Substitutions in a minibinder against a carboxypeptidase regulatory-like domain-containing protein

The target is a carboxypeptidase regulatory-like domain-containing protein from Alcaligenaceae.

Target sequence: MQKTYHFDPKVIKQFMLTSAIAFGLYAGTQNMVQAQVQPQTYNQSNESIQYITGGFGNSEQNEIKAQSSNYNVHLTFADNAGAYLGNVQVVVTNQHNQSVFEASDTGPLLYIKLPDGTYNLKATYNNQTQSNTFRLQGNARVSNVIRWAPGN

Starting binder: SIKFSKTFSKFLDKLFSKYKKELDKLIDKEENLTDEMKEDIKKFIDDIIKELKEEYLEKFASKEIVSLNEKDILKKLLDRIEEKWEDFKKKNQ

Co-folded model of the target and the binder:
Amino acid sequence: MQKTYHFDPKVIKQFMLTSAIAFGLYAGTQNMVQAQVQPQTYNQSNESIQYITGGFGNSEQNEIKAQSSNYNVHLTFADNAGAYLGNVQVVVTNQHNQSVFEASDTGPLLYIKLPDGTYNLKATYNNQTQSNTFRLQGNARVSNVIRWAPGN
Amino acid sequence: SIKFSKTFSKFLDKLFSKYKKELDKLIDKEENLTDEMKEDIKKFIDDIIKELKEEYLEKFASKEIVSLNEKDILKKLLDRIEEKWEDFKKKNQ
Repeated sequence: MQKTYHFDPKVIKQFMLTSAIAFGLYAGTQNMVQAQVQPQTYNQSNESIQYITGGFGNSEQNEIKAQSSNYNVHLTFADNAGAYLGNVQVVVTNQHNQSVFEASDTGPLLYIKLPDGTYNLKATYNNQTQSNTFRLQGNARVSNVIRWAPGN
Repeated sequence: SIKFSKTFSKFLDKLFSKYKKELDKLIDKEENLTDEMKEDIKKFIDDIIKELKEEYLEKFASKEIVSLNEKDILKKLLDRIEEKWEDFKKKNQ
């Protein structure tokens, strides 16, 4: 017996593309409406550094930015054409050249909670390393957009 | 060798899961489909999602794409469903 599918993918396409889900809004929840990007911990020598990374789309960027007050270093990775870049390798060293934080497989946003101190950050994308030095004291926050040339 | 980003893969999983849930709701509301036909369409869409995830993972790993827009991914999924619809119907008659 032949099946007749009374289902029009063009109608479904039009509905989905004009719906709230196409614009990055939740149409509903599974269990709990919470930030989907979770904090992570970097552990080295009995030290624990909290960080969060992601932001490949608007929804993840909003989730991470909503947690921004928990972190005193806010990094954005982009190219000079304005595209957001992921898979950046990051190393943070203290004034004694000791590594205190490392991450790879990042999203375009990387937020870190570091103790007071002076640090050097190196970020590498496509074998091109950018470097800067910054100081954290008290309630100070550092925000930086690190950029590379488009493509390679 | 190409190493796939776990962070990007998790993003794709969340995004496609969100789109799949909405598509399944629309399929379930179709009064002129049997339960068997609804499940056929749901599996067809699952297979397309698997293919697209692999394509995006490869393109991101090879740097063919460096940035993307969630709406563009949704449009690609819906276009692929439309493109493959006639072949799906022929195979499931």

Nothing here is measured in a laboratory: the structures and the effects on binding are all a model's predictions.

1. Q: What happens when the starting binder takes F11R and I27Y in helix 1 and K75F in helix 3? A: The variant ranks far lower, so the start remains the running best. Originally, binder F11 rests against target F56, G57 and E60, binder I27 against target F7, and binder K75 against target L17, near the like-charged target K13. The model cannot place the variant reliably, and no single substitution can be blamed.

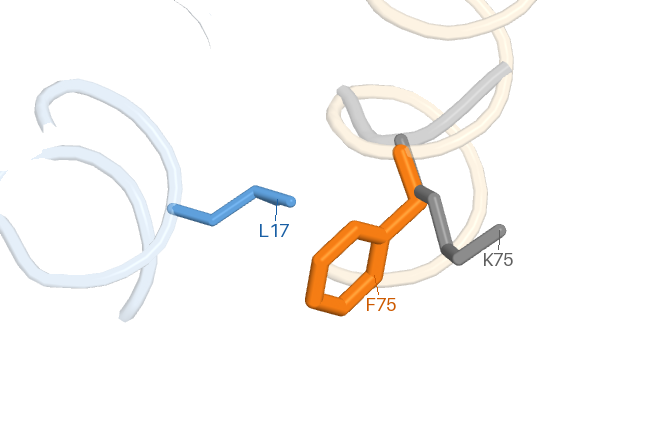
K75F near target L17, overlaid on the earlier pose, with the old side chain gray, the new one orange and the target blue. Only one of the repeated predictions is pictured each time, with dashes for its possible hydrogen bonds; a bond that most other predictions lack is treated as absent in the text.

2. Q: How does the binder fare with N32D and L33E, in the loop after helix 1, and I48V in helix 2? A: It ranks higher, and all three substitutions enter the running best. Binder D32 still touches target H6 and adds a backbone hydrogen bond to it. Binder E33 keeps the leucine's contacts with target Y5 and H6 while hydrogen bonding to the backbone of H6 and F7, and binder I81 also reaches target F7. Neither residue at binder position 48 makes lasting contact. The new bonds may anchor the loop, but the three effects are not separated.

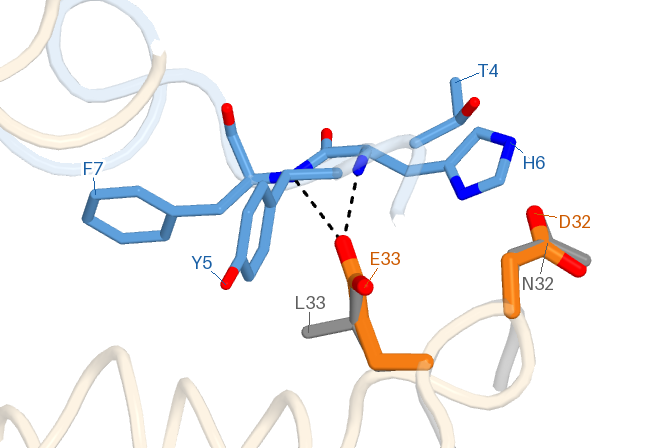
L33E and N32D beside target T4, Y5, H6 and F7.

3. Q: What comes of E33R in that loop, D40H in helix 2 and E70V in helix 3? A: The variant is expected to be a much weaker binder. Binder R33 only grazes target F7, losing the glutamate's bonds to the target backbone. Binder H40 gives up a salt bridge to target K3 and a hydrogen bond to target Y5, and binder V70 loses the hydrogen bonds to target S59. Removing these carboxylates plausibly loosens several polar anchors at once.

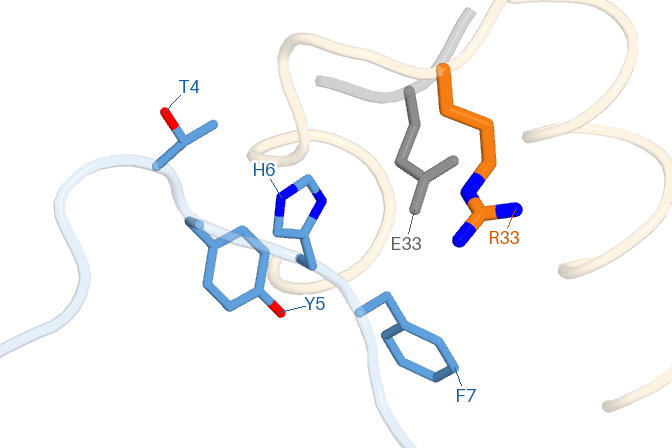
E33R with target T4, Y5, H6 and F7.

4. Q: What about K14L in helix 1 with E70Q and K89F in helix 3? A: By the model, this variant is far less likely to bind. In the running best, binder K14 forms salt bridges with target E60 and E63, binder E70 hydrogen bonds to target S59, and binder K89 brushes target Y5. Leucine cannot pair with acidic residues, which may contribute, but the variant's placement is too uncertain to reveal its contacts.

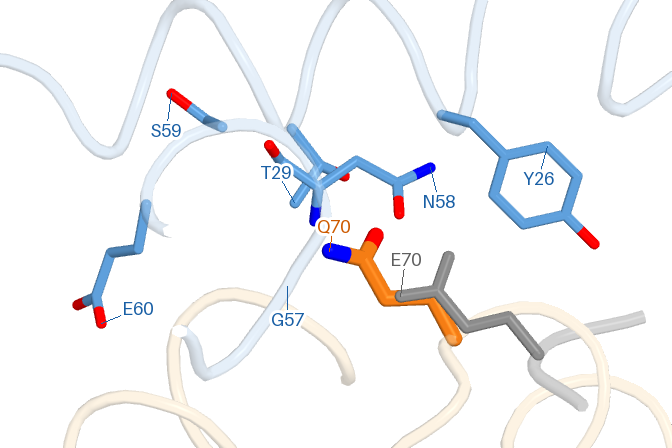
E70Q near target G57, N58, S59 and E60.

5. Q: How does F11N, alone in helix 1, compare? A: It ranks far lower. The binder's phenylalanine lies against target F56, G57 and E60, whereas the asparagine variant has no dependable modelled position on the target. A small polar amide is probably a poor replacement for a broad ring on this surface.

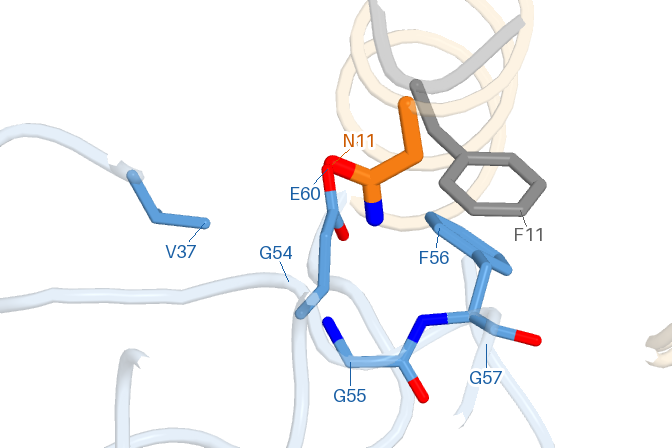
F11N overlaid on the earlier pose, near target F56, G57 and E60.

6. Q: What does L26Q do in helix 1? A: It is expected to enhance affinity and is carried into the running best. The binder's leucine touches target I12, F15 and M16; glutamine keeps I12 and F15 but leaves M16, while binder E22 gains contact with target F15. Glutamine may pack through its methylene groups while offering a polar tip to water, though the contacts alone do not clearly explain the gain.

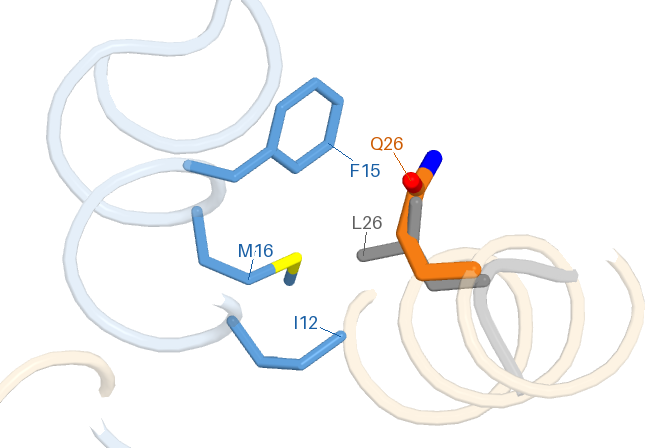
L26Q beside target I12, F15 and M16.

7. Q: What is the effect of F11L in helix 1? A: The variant is expected to be a far weaker binder. With the ring gone from target F56, G57 and E60, the model finds no trustworthy arrangement of the complex. Leucine is hydrophobic yet falls well short, as asparagine does, suggesting that this site needs phenylalanine's size and flat aromatic shape.

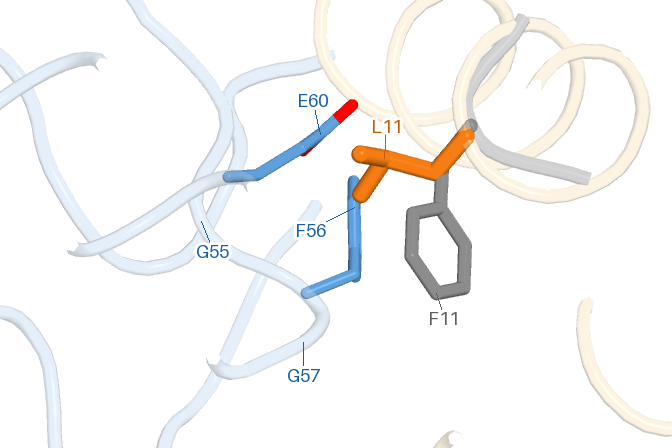
F11L overlaid on the earlier pose, with target G55, F56, G57 and E60.

8. Q: Where do K6P in helix 1, E33A in the following loop and E36Q in helix 2 leave the design? A: It ranks lower. Binder P6 loses the backbone hydrogen bond to target D105, consistent with proline's lack of an amide hydrogen. Binder A33 no longer holds target Y5, H6 and F7, and binder Q36 loses the salt bridge to target K3. Hydrogen bonds from binder D32 and D40 also disappear, and new contacts elsewhere apparently do not compensate.

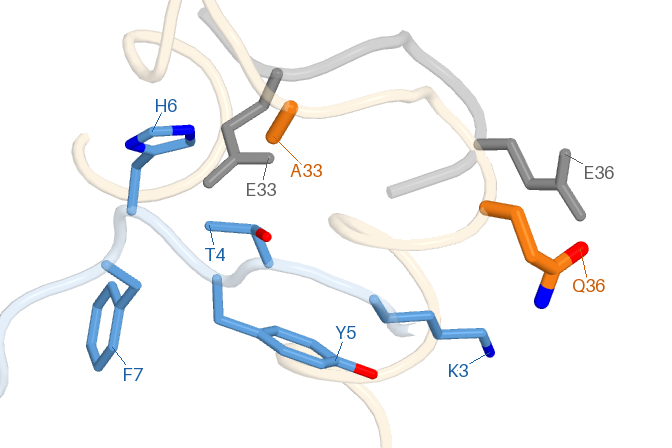
E33A and E36Q with target K3 through F7.

9. Q: How does V66A, in the loop before helix 3, affect the binder? A: It is expected to reduce affinity. Binder V66 sits against target L85, while alanine only skims target Y84. The valine's branches probably supply the reach needed for this hydrophobic contact.

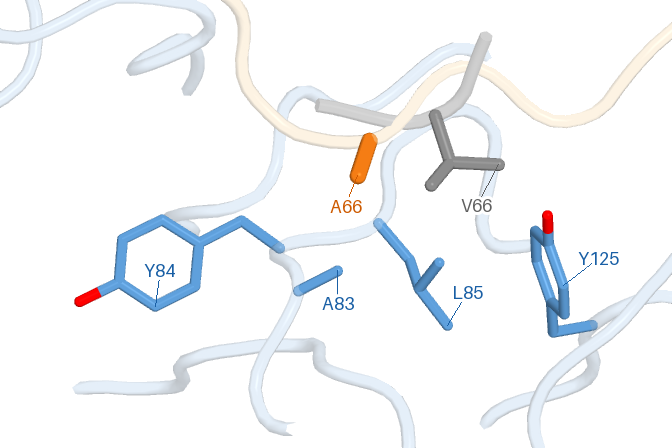
V66A near target A83, Y84, L85 and Y125.

10. Q: What follows from Y19K in helix 1, D32N in the next loop and E82L in helix 3? A: The model rates binding as much less likely. Binder position 19 trades target I21 for M16, and binder N32 keeps the aspartate's contacts with target H6. Binder L82 stays against target P9 and K10 but loses the salt bridge to target K13. The missing tyrosine packing and the missing charge pair are both plausible causes.

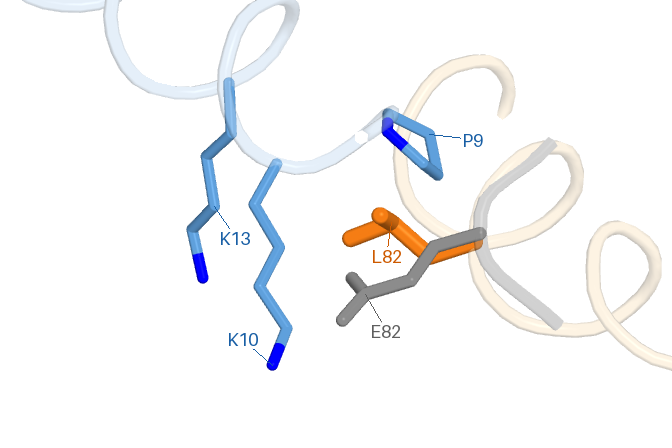
E82L beside target P9, K10 and K13.

11. Q: How do S5N just before helix 1, D40N in helix 2 and L78N in helix 3 turn out? A: Together they rank far lower. Binder N5 makes new hydrogen bonds to target N87 and T106, but binder positions 5 and 7 lose hydrogen bonds to target D105. Binder N40 still bonds to target Y5, without the salt bridge to target K3. Binder position 78 leaves target K13, M16 and L17 for I12. The new contacts seem a poor exchange for the lost charge pairing and hydrophobic packing.

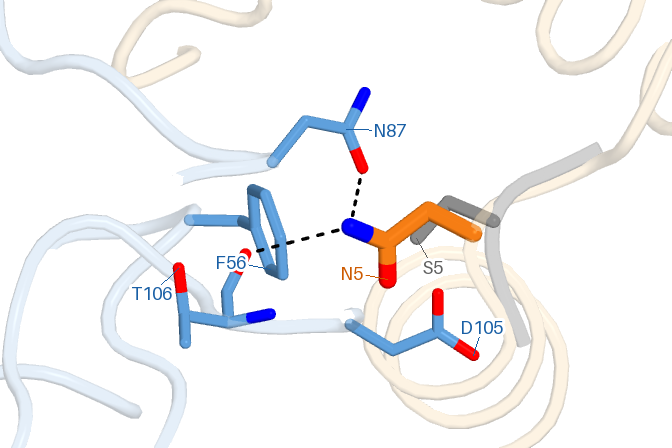
S5N with target F56, N87, D105 and T106.

12. Q: What results from Q26N in helix 1 plus K71E and E82Y in helix 3? A: A weaker binder is expected. Binder N26 retains target I12 and F15, although binder E22 loses target F15. Binder E71 lacks the lysine's contact with target F23. Binder Y82 touches target P9 and K10 but, like leucine there, cannot form a salt bridge with target K13. This hints that the charge matters, though neither variant isolates it.

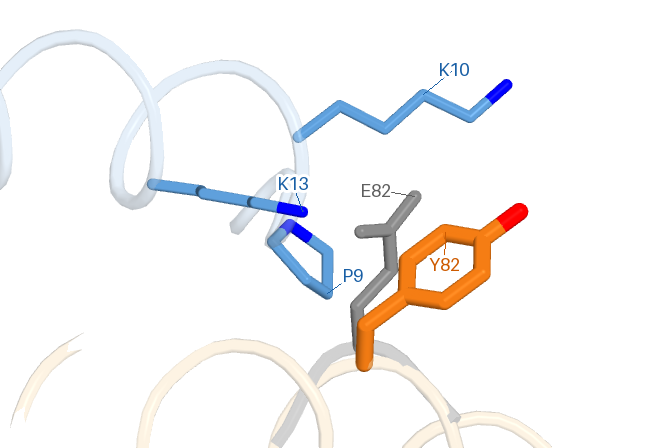
E82Y beside target P9, K10 and K13.

13. Q: What does L74A do in helix 3? A: The variant ranks lower. Binder L74 nestles among target M16, L17 and A22, whereas alanine makes no persistent contact. Binder K75 picks up target L17, but that probably does not make up for leaving this nonpolar patch less well covered.

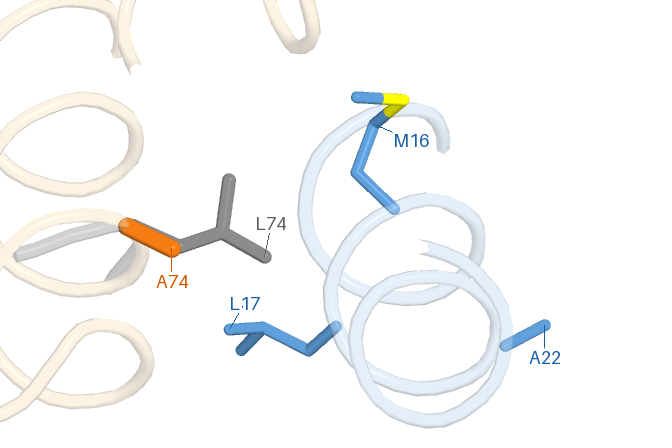
L74A with target M16, L17 and A22.

14. Q: How does the design respond to S5T and T7Q, around the start of helix 1, and D79E in helix 3? A: Predicted affinity is greatly reduced. Binder S5 and T7 both hydrogen bond to target D105; afterwards binder T5 is disengaged, and binder Q7 only brushes target F56. Binder E79 grazes target K13 where aspartate forms a salt bridge. The whole binder shifts, and its K6 also loses target D105. These polar contacts may depend on exact side-chain length and shape.

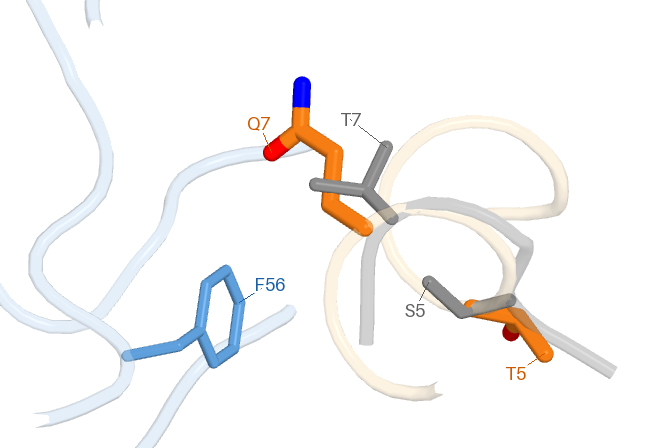
T7Q and S5T near target F56, with the old binder overlaid on the new pose.

15. Q: What is the outcome of F8I in helix 1? A: Binding becomes far less likely, by the model. Isoleucine still touches target F56, as phenylalanine does, but binder K14 loses target A35 and binder F60 loses target G86. Such modest changes do not fully explain so large a drop; perhaps the ring helps seat the neighbouring parts of the binder.

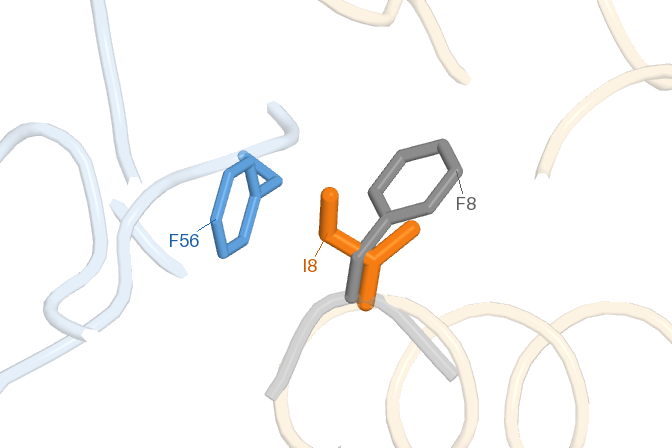
F8I next to target F56.

16. Q: And F60L, in helix 2? A: It ranks lower. Binder F60 spans target F56, G86 and N87, while leucine reaches only F56. The larger ring appears to bridge neighbouring target loops in a way that leucine cannot.

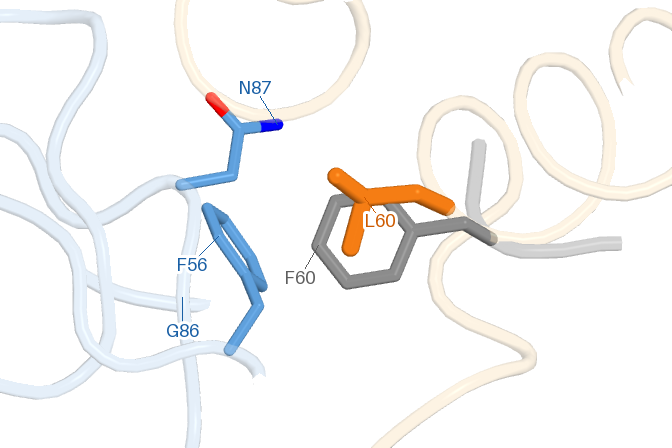
F60L with target F56, G86 and N87.

17. Q: What happens with I41F in helix 2 and K71V and L74F in helix 3? A: The variant is expected to bind much more weakly. Binder position 41 keeps target F7 but trades Y5 for I12, and binder position 71 loses target F23. Binder F74 keeps target M16 and L17, touching A20 in place of A22. Binder E22 and Q26 lose contacts too, so the bulkier rings may disturb the wider fit, though the individual effects are unresolved.

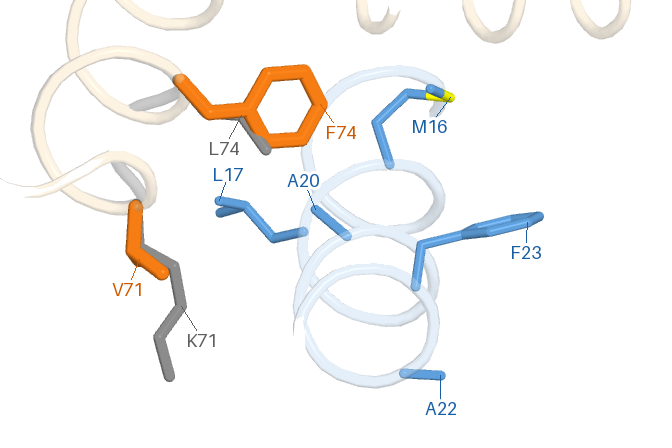
L74F and K71V near target M16, L17, A20, A22 and F23.

18. Q: How does D32N fare by itself, in the loop after helix 1? A: It ranks about the same, and the running best keeps D32. Both residues touch target H6 and make a backbone hydrogen bond to it, so the charge seems dispensable. By inference, the gain in variant 2 owes more to L33E or I48V, and the loss in variant 10 to Y19K or E82L.

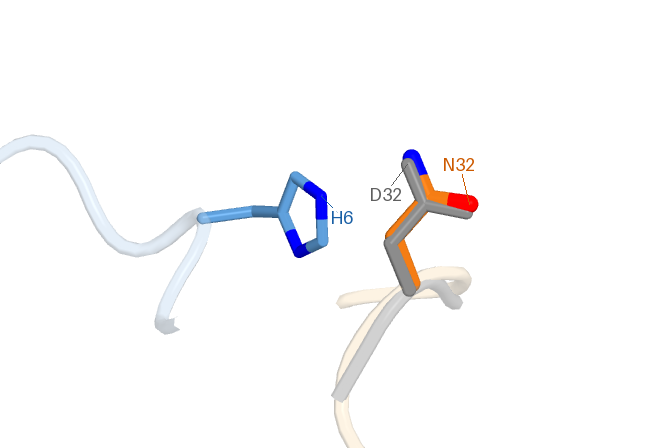
D32N beside target H6.

The best design overall is variant 6, which carries L26Q, N32D, L33E and I48V. It ranks far higher than the start, and its interface is predicted with confidence.

Final binder: SIKFSKTFSKFLDKLFSKYKKELDKQIDKEEDETDEMKEDIKKFIDDVIKELKEEYLEKFASKEIVSLNEKDILKKLLDRIEEKWEDFKKKNQ

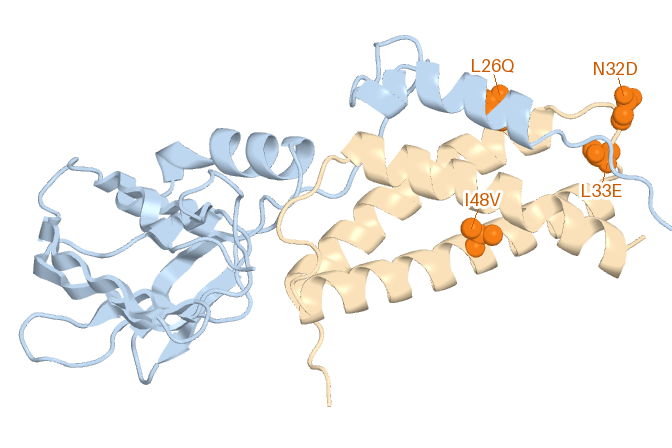
The final complex, with the target pale blue, the binder pale orange and the side chains that differ from the start as orange spheres.

The predictions favor a binder that surrounds target F56 with aromatic rings. Phenylalanine matters greatly at binder positions 8 and 11, and plainly at 60. They also favor aliphatic side chains with enough reach: binder V66 against target L85, and binder L74 against target M16, L17 and A22. At binder position 26, beside target I12 and F15, glutamine is preferred to leucine, while position 32 accepts aspartate or asparagine.

The polar preferences are less certain, because they come from combined substitutions. The favored pattern puts small hydroxyl residues at binder positions 5 and 7 for target D105, glutamate at 33 for the backbone of target H6 and F7, and glutamate at 70 for target S59. Opposite charges complete it: binder E36 and D40 face target K3, binder D79 and E82 face target K13, and binder K14 faces target E60.

By the model, the changes to avoid are replacing the rings around target F56, even with hydrophobic leucine or isoleucine, trimming binder V66 or L74 to alanine, and probably removing the acidic groups that meet the target's lysines and backbone.